A nanobody against a bacterial GIY-YIG protein, step by step

The target is a bacterial protein containing a GIY-YIG domain, a fold commonly found in DNA-cutting enzymes. The site spans a stretch of strands, their adjoining loops and the flanking helices, where hydrophobic side chains lie among many lysines and arginines.

Target sequence: MNYTYIMKCRDGSLYTGWTNDLERRVREHNAGKGAKYTKSRRPVVLAYFEEFATREEAMSREYAIKRLKRKDKLRLLESEDNPVKKRKAGGD

Starting nanobody: QVQLAESGGGLVQAGGSLRLSCAASGRTSSLEVMGWFRQAPGKERDFVAGIQIYFPIPYYADSVKGRFTITRDNYKNTLYLQMDSLKPEDTAVYYCKGLAETPSGISFTDVWGQGTLVTVSS

Computed backbone of the complex, before any changes:
């Protein structure tokens, strides 16, 4: 499986990438072995992903997401279809 | 507010094992990441292990990989650190850390426990 993902950095900035192994990639970023952008903004949290059968599909989606405005990226994170986390019931 | 309370520290012989616990209470639904840091005498506080709460992904400092295991009991809101094959170099105060999402969901704030001492004798 291939994945397009969004990471939320410590400062609230969003990093988009693709990978064939989500767990490995999150570990790499948090170990400082991912990207320069995320290294100084650790810890990073996997905030969103989409699954694709092919690398080419995941790379194409990565490009499309990178072109979105921040507001639209945040809409992806908040979507009920986001596989990373469920909406929390009620208040605290 | 989220509160974190560590327990399980103590004195252990080299090669031994110890299990640390960190109980989270309060507004625990705001926690996105939990982890462990340690501070040896005269040194800076160093990262040990972390885990993402929603879609769990554990990650480790190179110095503890293969010897330490981080886990979390979602039911109890408790983070664990299983420390095996302990070395004198692991002697430190171990701190639990939580990364809590702000109400707006834009950024994070840190929450720290008060620490628990681990001493590994040769």
């Amino acid at each position: 499986m291939n994945y397009t993902y969004i990471m939320k950095c410590r400062d609230g900035s969003l990093y988009t990438g693709w990978t064939n192994d989500l767990e490995r990639r999150v570990r790499e970023h948090n170990a400082g072995k991912g990207a320069k952008y995320t290294k100084s903004r650790r810890p990073v949290v996997l905030a969103y992903f989409e699954e694709f059968a092919t690398r080419e599909e995941a790379m194409s989606r990565e490009y499309a997401i990178k072109r979105l405005k921040r507001k639209d990226k945040l809409r992806l994170l908040e979507s009920e279809d986001n596989p990373v986390k469920k909406r929390k019931a009620g208040g605290d | 507010q989220v509160q974190l309370a560590e327990s399980g520290g103590g004195l252990v012989q080299a090669g031994g094992s110890l299990r640390l616990s960190c109980a989270a209470s309060g507004r625990t639904s705001s926690l996105e990441v939990m982890g462990w840091f340690r501070q040896a005498p005269g040194k800076e506080r160093d990262f040990v292990a972390g885990i993402q709460i929603y879609f769990p992904i554990p990650y480790y400092a190179d110095s503890v990989k293969g010897r330490f295991t981080i886990t979390r009991d979602n039911y109890k809101n408790t983070l664990y650190l299983q420390m095996d094959s302990l070395k004198p170099e692991d002697t430190a105060v171990y701190y639990c850390k939580g990364l809590a999402e702000t109400p707006s969901g834009i950024s994070f704030t840190d929450v720290w426990g008060q620490g628990t001492l681990v001493t590994v004798s040769s």

Residues are numbered sequentially along each chain, without an antibody numbering scheme. All structures and effects on binding here are a model's predictions, presumably reasonable guesses, and none has been measured.

Initially, the binder's CDR1 reaches the target's Lys85, CDR2 lies across Glu23, Val26, Arg27 and Leu46, and CDR3 covers Lys8 to Arg10 along with Pro43 and Val45. Each step edits the best design so far, called the baseline. Edited residues always belong to the binder.

The first step combines Tyr59Phe in CDR2 with Leu99Lys and Phe108Tyr in CDR3, and predicted affinity falls. In the baseline, Tyr59 rests against the target's Arg27 and Asn30, Leu99 against Pro43, and Phe108 against Lys8, Cys9, Arg10 and Val45. The variant cannot be placed reliably, so its contacts are unknown. A lysine might be unwelcome on this positively charged surface, but the edits cannot be judged separately.

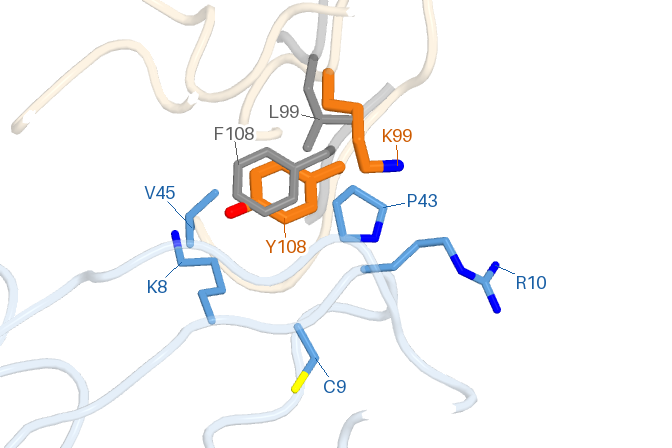
Phe108Tyr and Leu99Lys near the target's Lys8, Arg10, Pro43 and Val45, with old side chains in gray, new ones in orange and target residues in blue. The close-ups each come from a single predicted structure, whose polar contacts are dashed; the text follows the consensus of the predictions, so the two can differ.

With Ile57Gly in CDR2 and Glu101Phe and Phe108Val in CDR3, predicted affinity decreases sharply. Again the model finds no dependable arrangement. The edits remove the side chain lying on the target's Glu23 and Val26, the charge that forms a salt bridge with Lys8, and the ring at 108. Any of these losses could matter.

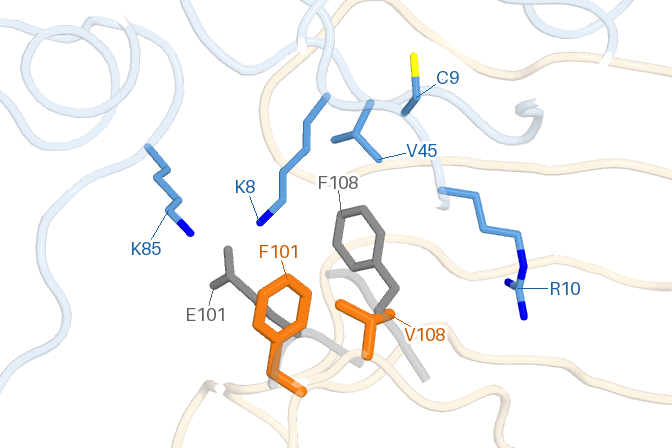
Phe108Val and Glu101Phe, overlaid on the baseline's pose, with the target's Lys8, Arg10, Val45 and Lys85.

Ser29His in CDR1, together with Phe55Met and Ile57Val in CDR2, leaves predicted affinity about level. Ser29 only grazes the target's Lys88, and histidine finds no consistent partner. Met55 keeps phenylalanine's contacts with Leu46 and Phe49 and also reaches Val84 and Arg87. Val57 stays on Glu23 and Val26 and adds Arg27, although the binder's Pro58 loses its backbone hydrogen bond to that arginine. Gains and losses may cancel, and the baseline stands.

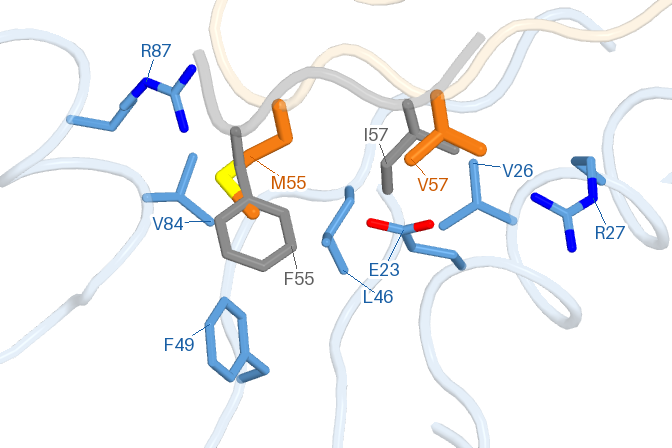
Phe55Met and Ile57Val among the target's Glu23, Val26, Arg27, Leu46, Phe49, Val84 and Arg87.

The next step is Glu32Trp in CDR1, and predicted affinity rises greatly. Glutamate forms a salt bridge with the target's Lys85, whereas tryptophan lies against Val45, Ala47 and Lys85. The binder's Ile51 and Ile53 also gain contacts around Lys88 and Ala89. Exposed salt bridges often contribute little because water competes for both charges, so covering a hydrophobic patch with a broad ring is probably the better trade. This variant becomes the baseline.

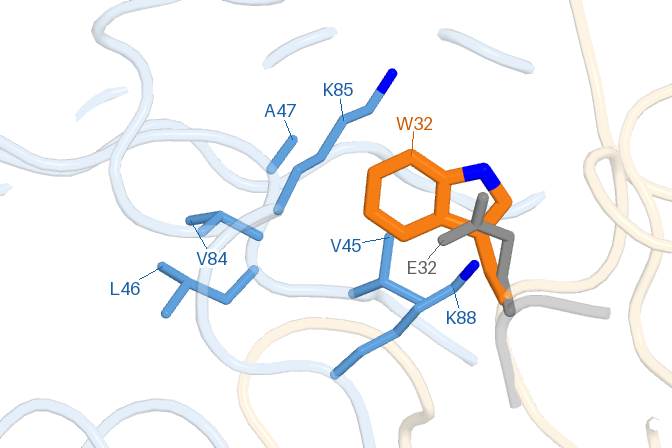
Glu32Trp beside the target's Val45, Ala47, Lys85 and Lys88.

Val33Ile in CDR1, Pro58Thr in CDR2 and Leu99Phe in CDR3 come together, and predicted affinity increases. Val33 hardly reaches the target's Val45, while the longer isoleucine sits against both Val45 and Pro43. Phe99 keeps leucine's contact with Pro43 and extends to Arg10 and Val45. Thr58 makes the same backbone hydrogen bond to Arg27 as proline. Fuller coverage of Pro43 and Val45 is a plausible cause, though no edit is isolated. All three are carried forward.

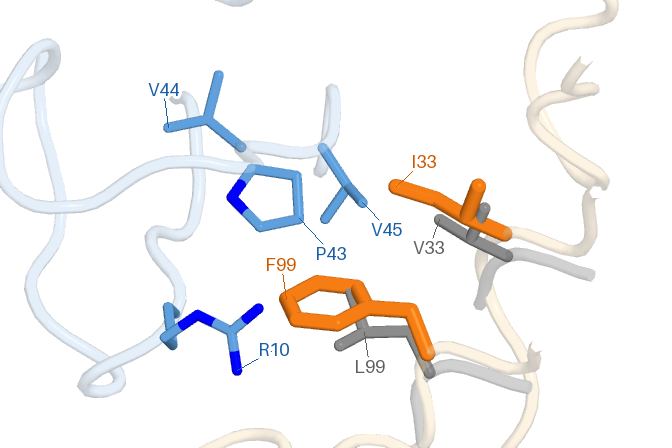
Leu99Phe and Val33Ile around the target's Arg10, Pro43 and Val45.

After Thr28Tyr in CDR1, Tyr54His in CDR2 and Phe108Tyr in CDR3, predicted affinity falls steeply. Thr28 merely brushes the target's Asp92, and tyrosine there makes no lasting contact. Position 54 moves from Lys88 to Val84 and Lys85. Tyr108 loses both Val45 and the backbone hydrogen bond that Phe108 makes with Arg10, and the binder's Phe99 also leaves Val45. Uncovering that valine may be costly, but blame cannot be assigned from this step.

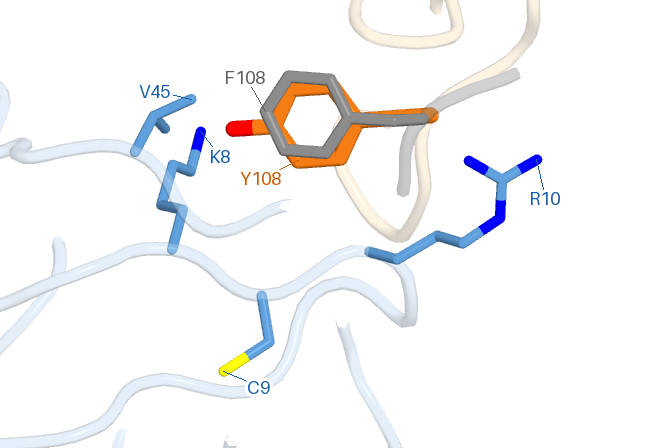
Phe108Tyr with the target's Lys8, Cys9, Arg10 and Val45.

Ile57Val on its own leaves predicted affinity essentially unchanged. Isoleucine touches the target's Glu23, Val26 and Arg27, and valine, one carbon smaller, gives up only Val26. That contact appears dispensable here, and the baseline keeps isoleucine.

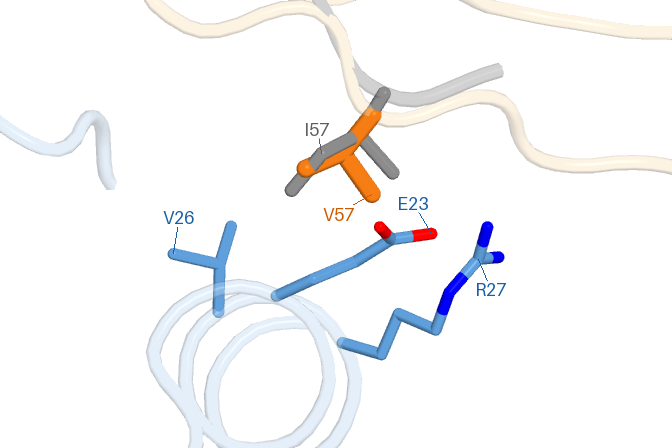
Ile57Val against the target's Glu23, Val26 and Arg27.

When Phe108Tyr is made alone, predicted affinity decreases greatly. The ring still meets the target's Lys8, Cys9 and Arg10, and the backbone bond to Arg10 survives. However, both this ring and the binder's Phe99 lose Val45, and its Gly105 loses a backbone hydrogen bond to Lys8. The only chemical difference is a hydroxyl, which suggests a snug spot with little tolerance for extra bulk or polarity. This edit could account for much of the loss in the earlier steps that include it.

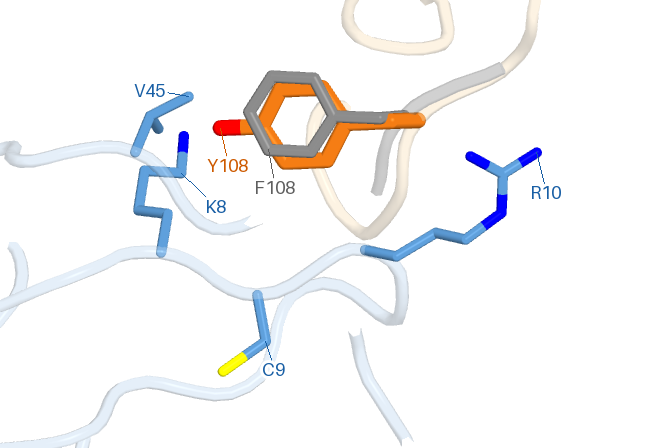
Phe108Tyr as a single edit, beside the target's Lys8, Cys9, Arg10 and Val45.

Gly105Glu in CDR3 makes no appreciable difference to predicted affinity, and the baseline stays. Both residues bond to the target's Lys8 through the backbone, and the new carboxylate finds no partner. Adding negative charge to suit a basic target seems to achieve little unless it actually reaches a positive group.

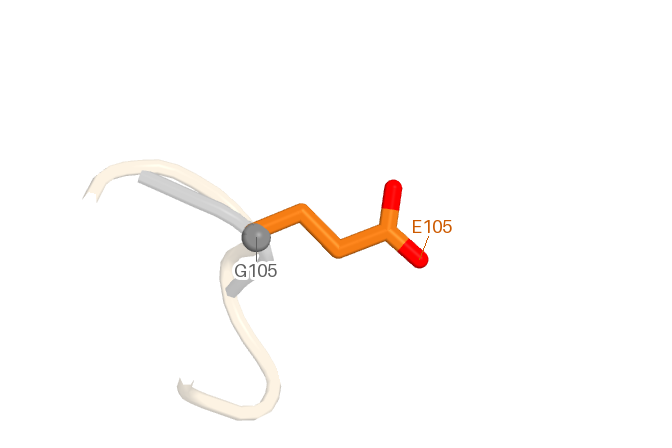
Gly105Glu, with no target residue near enough to be drawn.

The following step brings Phe55Ser and Ile57His in CDR2 and Glu101Gln in CDR3, and predicted affinity falls a long way. In the baseline, Phe55 and Ile57 together cover the target's Leu22, Glu23, Val26, Arg27 and Leu46, while Glu101 pairs with Lys8. No trustworthy placement emerges for the variant. Making the hydrophobic pair polar and neutralizing the salt bridge are both possible causes.

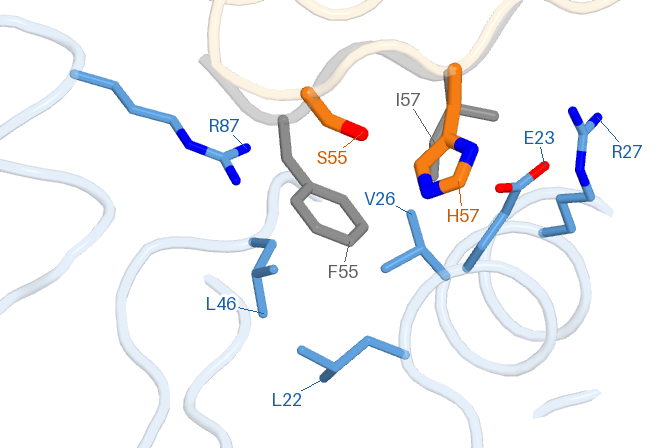
Phe55Ser and Ile57His, overlaid on the baseline's pose, near the target's Leu22, Glu23, Val26, Arg27 and Leu46.

With Tyr54Met in CDR2, predicted affinity decreases. Methionine touches the target's Lys88 just as tyrosine does, so the local contacts do not explain the result. The neighbours do shift: the binder's Gln52 moves its hydrogen bond from the backbone of Val44 to that of Leu46, and its Phe55 leaves Leu22 and Glu23. Tyrosine may help hold the loop in place.

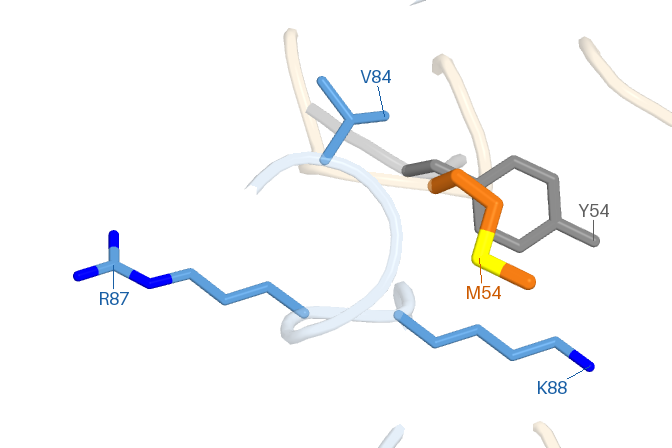
Tyr54Met near the target's Val84, Arg87 and Lys88.

Gly105Pro, Ile106Thr and Phe108Tyr all lie in CDR3, and with them predicted affinity falls heavily. Pro105 lacks glycine's backbone bond to the target's Lys8. Ile106 skims Lys8, Asp11, Gly12 and Arg70, while threonine skims only Arg70. Tyr108 gains a hydrogen bond to Lys8 but leaves Cys9, Arg10 and Val45. Since that edit is so costly alone, little can be concluded about the other two.

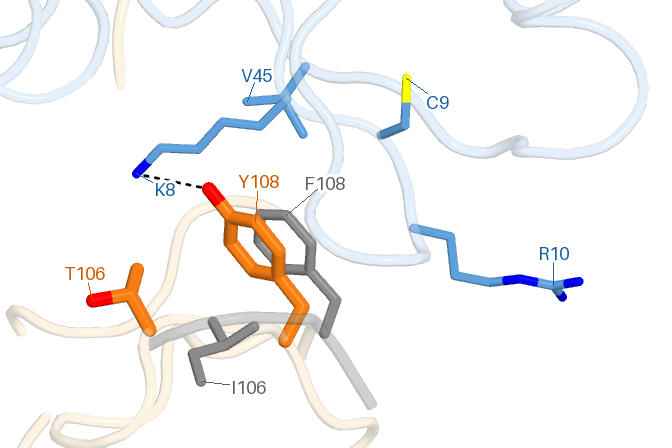
Phe108Tyr and Ile106Thr, shown with the target's Lys8, Cys9, Arg10 and Val45.

Ser29Gly in CDR1 holds predicted affinity roughly steady, so serine remains. In this baseline Ser29 makes a backbone hydrogen bond to the target's Lys88, whereas glycine only grazes Lys88 and Gly91. That bond apparently contributes little.

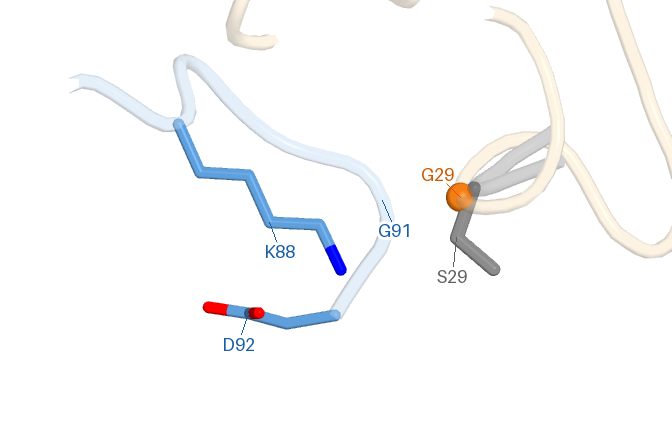
Ser29Gly near the target's Lys88, Gly91 and Asp92.

Next comes Phe108Asp, and predicted affinity decreases sharply. Aspartate might seem a natural partner for the target's Lys8 and Arg10, yet it keeps only a faint contact with Arg10, and phenylalanine's packing and backbone bond disappear. Lysine and arginine have long hydrocarbon stems, and these, with Cys9 and Val45, probably make this spot better suited to a nonpolar ring than to a charge.

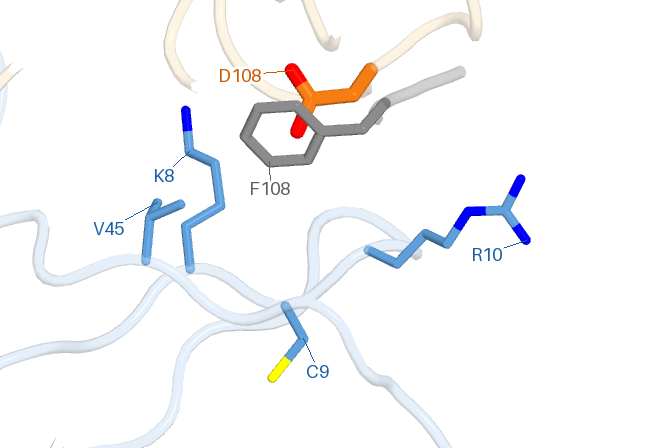
Phe108Asp with the target's Lys8, Cys9, Arg10 and Val45.

Phe55Val and Ile57Val in CDR2 join Ile106Lys in CDR3, and predicted affinity rises. Val55 gives up the target's Leu22 and Leu46 but keeps Glu23 and Val26. Val57 retains isoleucine's partners, and Lys106 stays as loosely engaged as Ile106. Meanwhile the binder's Gln52 gains contact with Val26, its Tyr54 with Arg87, and its Pro56 with Glu23. Smaller side chains may let CDR2 settle closer. Ile57Val alone is neutral, which points to the other edits or the combination. This variant is the new baseline.

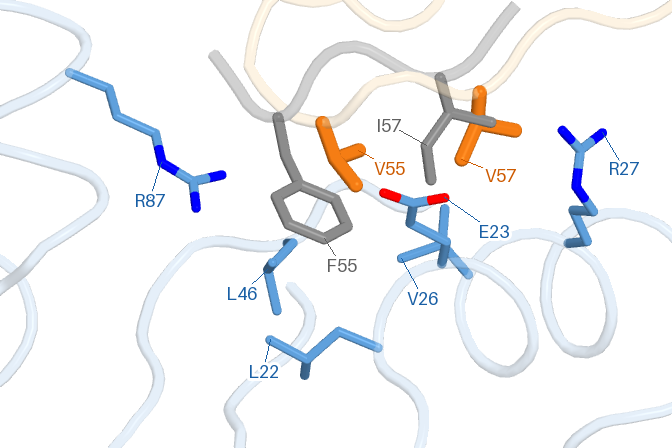
Phe55Val and Ile57Val among the target's Leu22, Glu23, Val26, Arg27, Leu46 and Arg87.

With Trp32Tyr in CDR1, predicted affinity falls. Tryptophan now spans the target's Val45, Ala47, Val84 and Lys88. Tyrosine keeps Val45 and Lys88 and adds a hydrogen bond to the latter, but loses Ala47 and Val84, and the binder's Ser29 loses its bond to Lys88. The new polar contact seems not to repay the lost hydrophobic coverage, so tryptophan stays.

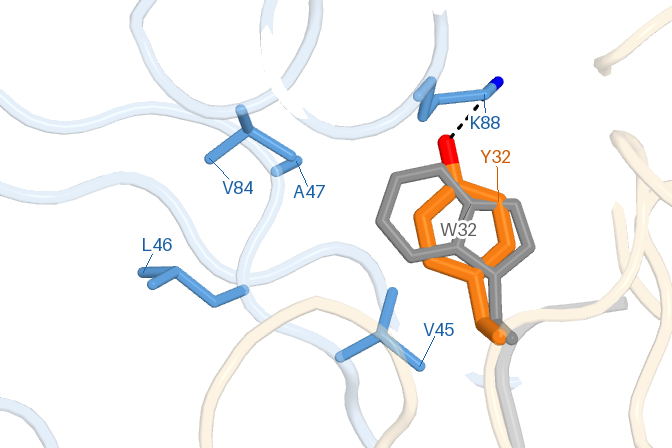
Trp32Tyr beside the target's Val45, Ala47, Val84 and Lys88.

The best design overall carries Glu32Trp, Val33Ile, Phe55Val, Ile57Val, Pro58Thr, Leu99Phe and Ile106Lys. Its predicted affinity is far above that of the start, and its interface is modelled with confidence.

Final nanobody: QVQLAESGGGLVQAGGSLRLSCAASGRTSSLWIMGWFRQAPGKERDFVAGIQIYVPVTYYADSVKGRFTITRDNYKNTLYLQMDSLKPEDTAVYYCKGFAETPSGKSFTDVWGQGTLVTVSS

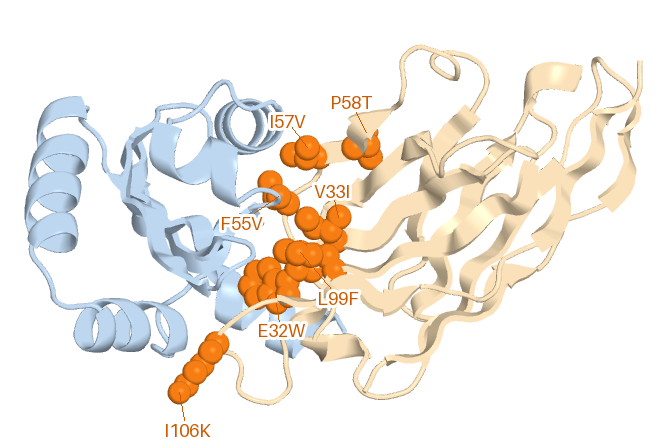
The whole final complex, with the target in pale blue, the binder in pale orange and side chains that differ from the start as orange spheres.

For this target, the predictions favor nonpolar coverage centred on its Val45. The clearest preferences are binder tryptophan at 32, reaching Ala47 and Val84, and phenylalanine at 108, against Lys8, Cys9 and Arg10. Ile33 and Phe99 complete the cover over Pro43, although their support comes from a combined step. In CDR2, the predictions favor tyrosine at 54 beside the target's Arg87 and Lys88, and hydrophobic residues at 55 and 57 against Glu23 and Val26, where valine is enough. The binder's Glu101 and Asp110 keep salt bridges to Lys8 and Arg10, but neither is tested alone. Positions 29 and 105 tolerate some change.

The predictions argue against tyrosine or aspartate at 108, glutamate or tyrosine at 32, and methionine at 54. Less certainly, they disfavor making 55 and 57 polar or removing the charge at 101. Although the site is rich in positive charge, they favor keeping its hydrophobic surface covered over trading that cover for a charge or a hydrogen bond.